# Design review: a nanobody against a Moraxellaceae zinc-finger protein

The target is a zinc-finger domain-containing protein from Moraxellaceae, and the sequence shown may be just one domain of it.

Target sequence: MPLKKIPRHLATHLTLSCEQATKNISMSHEVTLPKSTQLRLKLHRMLCKECEQFYQNDKELSRIIDAHKQQ

The site is mostly helical and mixes hydrophobic side chains with polar and charged ones. The binder is a 119-residue nanobody.

Starting design: QVQLVESGGGLVQAGGSLRLSCAASGYTSSTAYYGWYRQAPGKERELVAGIRTIVGRTYYADSVKGRFTISRDNAKNTVYLQMNSLKPEDTAVYYCAAITRDDGLREYWGQGTQVTVSS

Structure prediction before any mutation:
């Protein structure tokens, strides 16, 4: 079910804070998150446009850094 | 915009130490990553060490592990590279780079600082 019109205040209320979401996204490159945290993060990203944009931005950052390591 | 200014380069004997600094100024609140890179004459620029800002995770090239340490002072928007047990092959121009989360990812580069290690 697409929930794209739900305000970010409601997304925070139902799943994770935006601060918690961005920290978990950044940590997921280094450790496997608990399954419950993974689910809450997925739900938060569905409900919060800003955190979804951060998630996509962070994936691209990781690709750039990985490319730098192969030189 | 972000401006990066490197300092701390110079001439040092093999086995010596130097500490490089990279002062970031301007709109730095969205910086996601700092990296130190080096380029020796006739070679491609290589990533030496990097740090991600949110969780502080570091990376080091195999050639510098155990000798170099990247660190960051969040309050001063400054990134450091402590270089110990220097070897002549560490001779290069060292660059600081930052990647910010502005409208997309944007890369910024410093002017470089020369490090010369004599035998």
């Amino acid at each position: 079910m697409p929930l794209k019109k739900i305000p970010r205040h409601l997304a925070t209320h139902l799943t994770l804070s935006c601060e918690q979401a961005t920290k978990n996204i950044s940590m997921s490159h280094e450790v496997t998150l608990p399954k419950s945290t993974q689910l809450r993060l997925k739900l938060h990203r569905m409900l919060c446009k800003e955190c979804e944009q951060f998630y996509q931005n962070d994936k691209e950052l990781s690709r750039i850094i990985d490319a730098h390591k192969q030189q | 915009q972000v401006q990066l200014v490197e300092s701390g380069g110079g001439l040092v004997q093999a086995g010596g130490s130097l500490r490089l600094s990279c002062a970031a100024s301007g709109y730095t609140s969205s910086t996601a990553y700092y990296g130190w890179y080096r380029q020796a004459p006739g070679k491609e620029r290589e990533l030496v060490a990097g740090i991600r800002t949110i969780v502080g995770r570091t990376y080091y090239a195999d050639s510098v592990k155990g000798r170099f340490t990247i660190s960051r002072d969040n309050a001063k928007n400054t990134v450091y590279l402590q270089m110990n047990s220097l070897k002549p092959e560490d001779t290069a121009v060292y660059y600081c780079a930052a990647i910010t989360r502005d409208d997309g990812l944007r890369e910024y580069w410093g002017q470089g600082t020369q490090v010369t290690v004599s035998s």

Numbering runs sequentially along each chain, without an antibody scheme. At the start, CDR1 meets target I65, CDR2 stretches from target K23 to K69, CDR3 covers target F54 through L61, and the framework rests against target H68 and K69.

Nothing here has been assayed: every structure and every effect on binding is a model's prediction. Each mutant is built on and compared with the template, meaning the best design so far.

## I54Y

Against the target, I54Y is predicted to bring no real change from the template. In CDR2, isoleucine touches target K23, S26 and F54. Tyrosine keeps target K23 and S26, leaves F54, and reaches T22 with a hydrogen bond. Gain and loss may cancel, and the template keeps isoleucine.

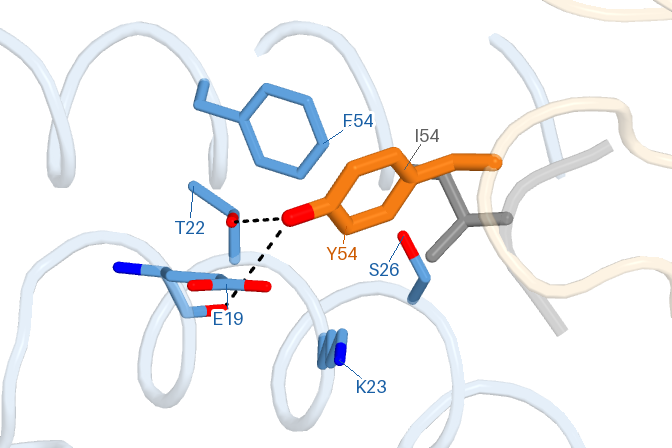
I54Y, with the old side chain gray, the new one orange, and target E19, T22, K23, S26 and F54 blue. In every panel, a dashed line is a polar contact in that particular model; the text goes by what most predictions agree on, which may be fewer bonds.

## Y33F

Computed against the template, Y33F is flat for binding. Either ring at this CDR1 position lies against target I65, suggesting that the hydroxyl is dispensable. Binder L47 loses target K69 and binder R52 loses target L61, at no evident cost. The swap is not kept.

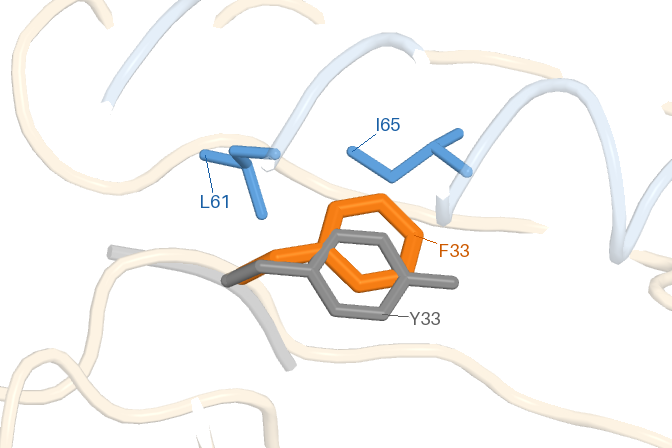
Y33F beside target L61 and I65.

## Y33R

With Y33R, predicted binding weakens sharply. Tyrosine covers target I65, whereas the arginine mutant cannot be placed reliably. A flexible, charged side chain is probably a poor substitute for a ring on this hydrophobic spot. Tyrosine stays.

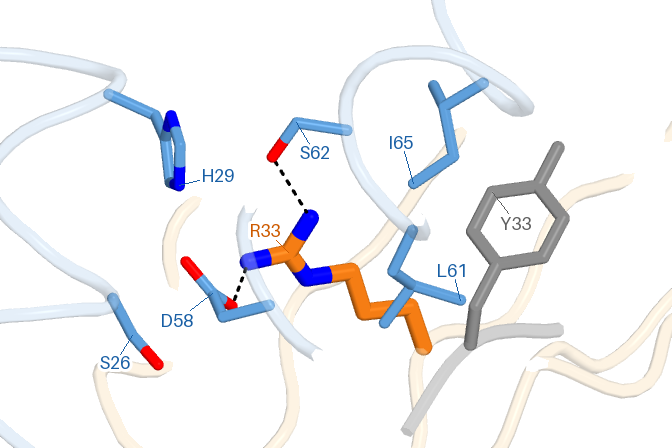
Y33R among target S26, H29, D58, L61, S62 and I65.

## Y33M

Think of Y33M as a large downgrade to modelled binding. Methionine is hydrophobic, yet tyrosine's contact with target I65 gives way to an uncertain binding arrangement. Since phenylalanine is tolerated, the position seems to need a flat, rigid ring. The swap is dropped.

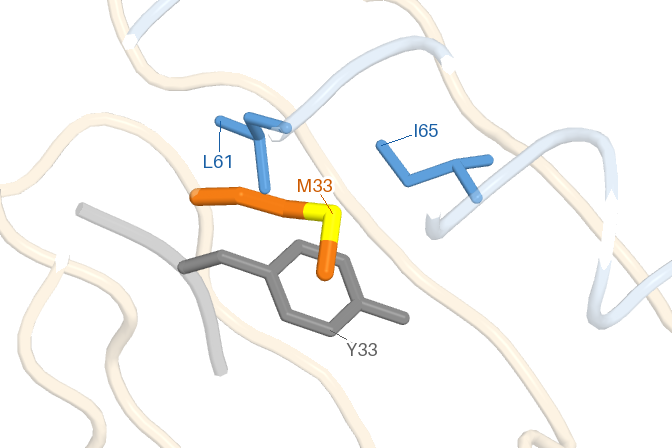
Y33M near target L61 and I65.

## R57K and R101I

For R57K with R101I, the predicted call is little effect on binding. In CDR2, lysine touches target E30 as arginine does. In CDR3, isoleucine gives up the salt bridge to target D58 but sits against target F54 and N57, holding the latter through a backbone hydrogen bond. Binder Y59 loses target K69. The salt bridge appears expendable in this pairing, and neither swap is kept.

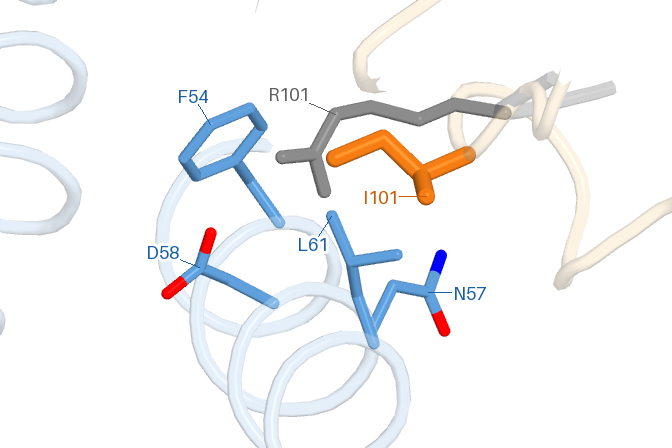
R101I with target F54, N57, D58 and L61.

## A32V and R101Y

Together, A32V and R101Y are predicted to be level with the template. Valine firms up alanine's glancing CDR1 contact with target L61. Tyrosine preserves a hydrogen bond to target N57 but loses target F54 and D58. Binder L47 and R52 also let go of target K69 and L61, respectively. The effects could offset each other, and the template stands.

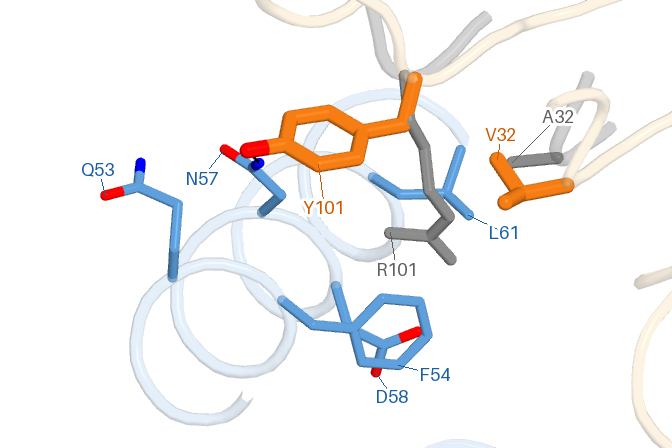
A32V and R101Y with target Q53, F54, N57, D58 and L61.

## R52S

The computed outcome of R52S is strongly negative for binding. This CDR2 arginine forms a salt bridge with target D58, hydrogen-bonds to target S62 and lies along target L61 and I65. The serine mutant has no dependable placement, plausibly because serine is too short to span those partners. Arginine remains.

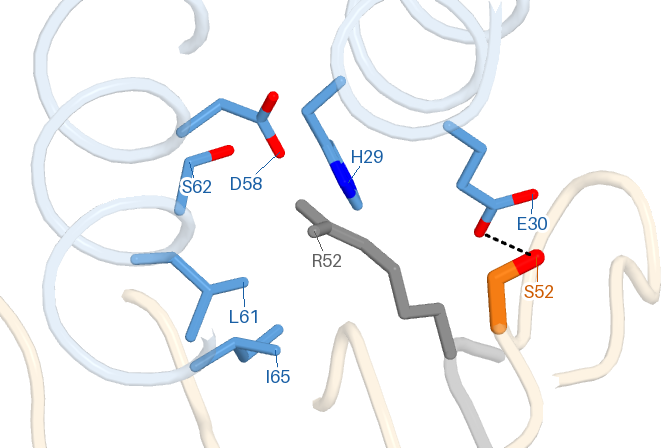
R52S among target H29, E30, D58, L61, S62 and I65.

## Y33W and I54Y

With Y33W and I54Y, predicted binding improves, and both enter the template. Tryptophan keeps the contact with target I65 using a broader ring. Binder Y54 retains isoleucine's contacts with target K23 and F54, trading target S26 for a hydrogen bond to T22. Binder R52 gains a salt bridge to target E30. Because I54Y alone is neutral, tryptophan likely supplies the gain, either by itself or in cooperation with the tyrosine.

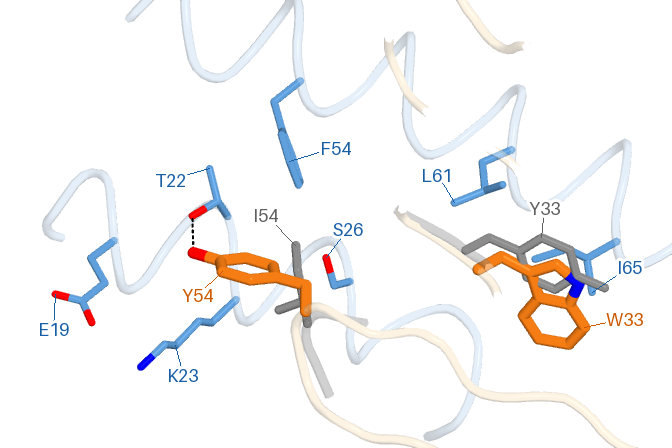
Y33W and I54Y with target E19, T22, K23, S26, F54, L61 and I65.

## R52N

Think of R52N as a severe downgrade to expected binding. In this template, arginine touches target H29 and I65, pairs with target E30 and hydrogen-bonds to target S62. Asparagine merely grazes target L61. Binder R57 picks up a salt bridge to target E30 and a hydrogen bond to the backbone of target S26, but binder V55 loses target M27 and binder R101 loses its hydrogen bond to target N57. Arginine stays, its reach and charge apparently hard to replace.

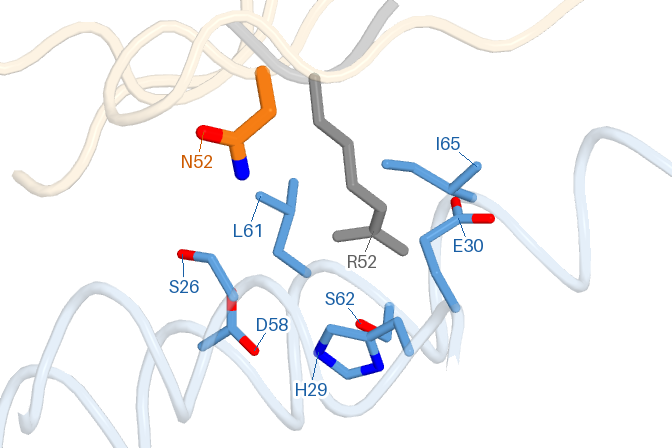
R52N among target S26, H29, E30, D58, L61, S62 and I65.

## V55I

The predicted call on V55I is that it enhances binding. Both residues at this CDR2 position nestle against target S26 and M27. The partners are unchanged, so the extra methyl group may simply fill the space beside the methionine better. I55 joins the template.

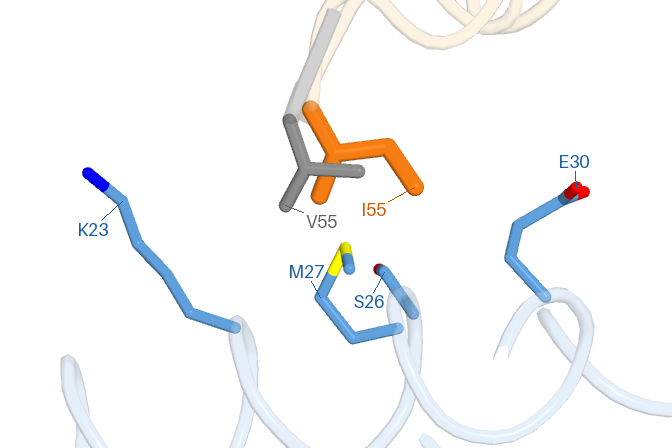
V55I beside target K23, S26, M27 and E30.

## Y54T

Y54T registers no appreciable change from the template in modelled binding. Threonine touches only target S26, giving up tyrosine's hold on target T22, K23 and F54. Binder R52 loses its salt bridge to target E30, while binder I55 reaches target K23, perhaps compensating. The template keeps tyrosine.

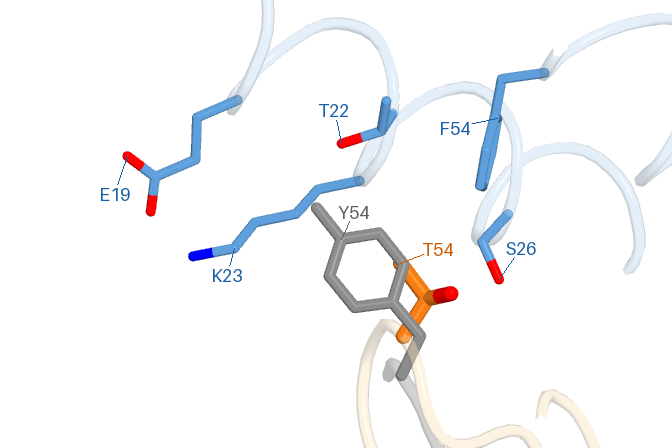
Y54T with target E19, T22, K23, S26 and F54.

## G56D

Computed against the template, G56D is positive for binding and is carried forward. Neither glycine nor aspartate at this CDR2 position makes lasting contact with the target, so contacts do not explain the gain. A less flexible loop or a better charge balance is possible.

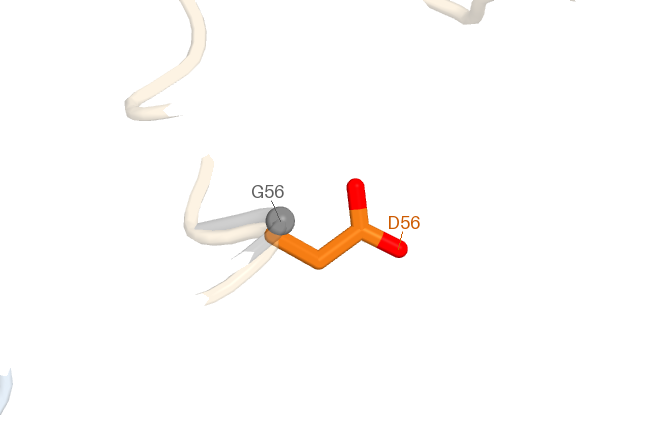
G56D, with no target residue near enough to draw.

## Y54E and I55Y

With Y54E and I55Y, predicted binding weakens. Glutamate forfeits tyrosine's hydrogen bonds to target T22 and K23 and its contact with target F54, and puts a negative charge near target D58. Binder Y55 meets target S26 and M27 just as isoleucine does. Binder R52 and R101 gain packing against target L61 and D58, respectively. Charge repulsion is a plausible cause, but the swaps are not tested separately, and both are dropped.

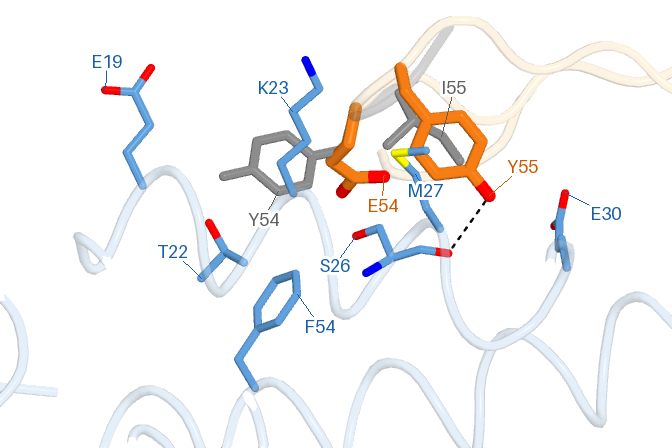
Y54E and I55Y with target E19, T22, K23, S26, M27, E30 and F54.

## R101K

Think of R101K as a major downgrade to predicted binding. Arginine leans on target F54, hydrogen-bonds to target N57 and pairs with target D58, while lysine sustains no contact. Binder Y54 loses its backbone hydrogen bond to target K23, and binder L105 loses target N57. Isoleucine and tyrosine, tolerated here in paired swaps on the starting design, both hold target N57, so that contact may matter more than charge. Arginine is retained.

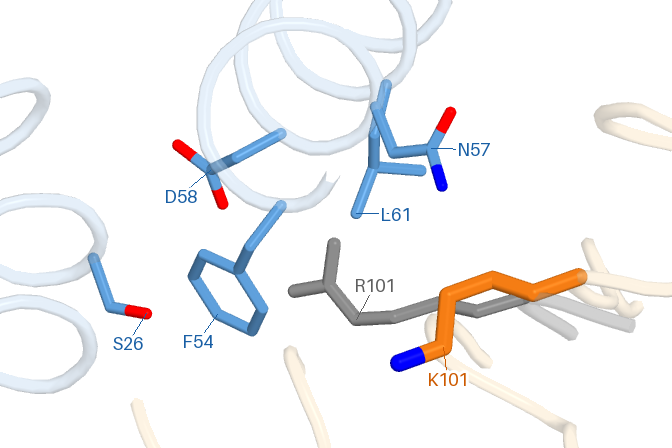
R101K among target S26, F54, N57, D58 and L61.

## R106P and E107H

The CDR3 pair R106P and E107H is a steep predicted regression from the template. Position 106 has no persistent target contact with either residue. Glutamate at 107 brushes target I64 and H68, and histidine only H68. Elsewhere, binder R52 loses target I65, binder L105 loses target N57, and binder Y54 loses its backbone hydrogen bond to target K23. Such scattered losses suggest a shifted fit. Neither swap is kept.

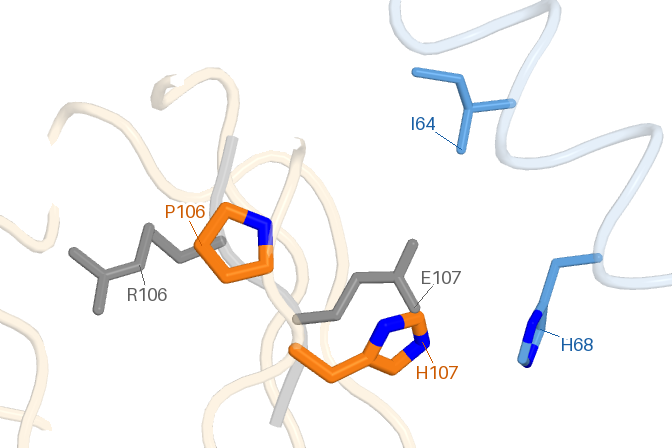
R106P and E107H with target I64 and H68.

## R106P

Computed alone, R106P is strongly negative for binding and is discarded. The arginine has no stable target partner, yet the proline mutant cannot be positioned with confidence. Proline restricts the backbone and removes an amide hydrogen, which may distort CDR3. This swap could account for the preceding result, leaving the effect of E107H unknown.

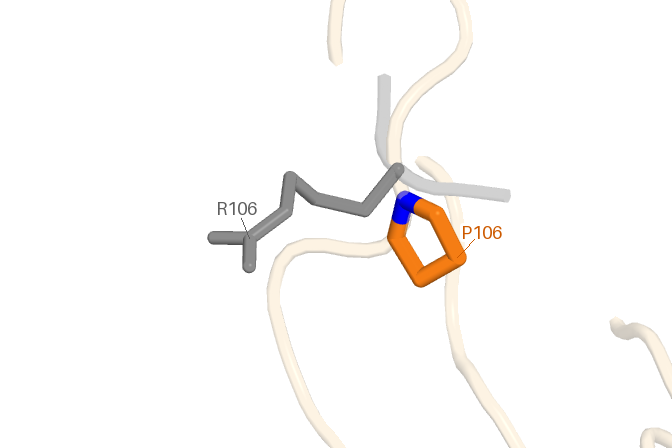
R106P, with no target residue within drawing range.

## Y33W, I54Y, V55I and G56D together

The best design overall carries these four swaps. It is predicted to bind far better than the starting design, though confidence in its modelled interface is moderate.

Final design: QVQLVESGGGLVQAGGSLRLSCAASGYTSSTAWYGWYRQAPGKERELVAGIRTYIDRTYYADSVKGRFTISRDNAKNTVYLQMNSLKPEDTAVYYCAAITRDDGLREYWGQGTQVTVSS

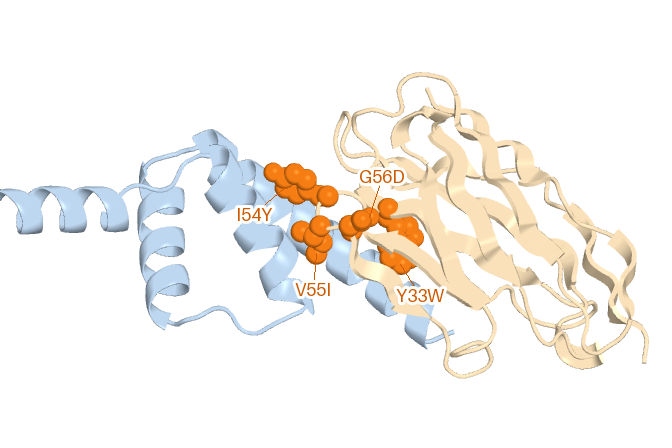
The whole final complex, with the target pale blue, the binder pale orange, and side chains that differ from the start as orange spheres.

## What this target wants from a binder

The predictions favor an aromatic ring at binder position 33 against target I65, with tryptophan in the best design, and arginine at binder 52, reaching target E30, S62 and I65. They favor isoleucine over valine at binder 55 beside target M27, and aspartate over glycine at binder 56 for reasons unresolved. Binder 54 accepts isoleucine, tyrosine or threonine, while binder 101 appears to need a residue that stays engaged with target N57.

Binder Y37, L47 and Y59 cover the patch at target H68 and K69, and binder I99 and L105 cover target L61, but their preferences are untested.

On the binder, the predictions argue against arginine or methionine at 33, short polar residues at 52, lysine at 101 and proline at 106. They also disfavor glutamate at 54 combined with tyrosine at 55, possibly because the acid lies close to target D58.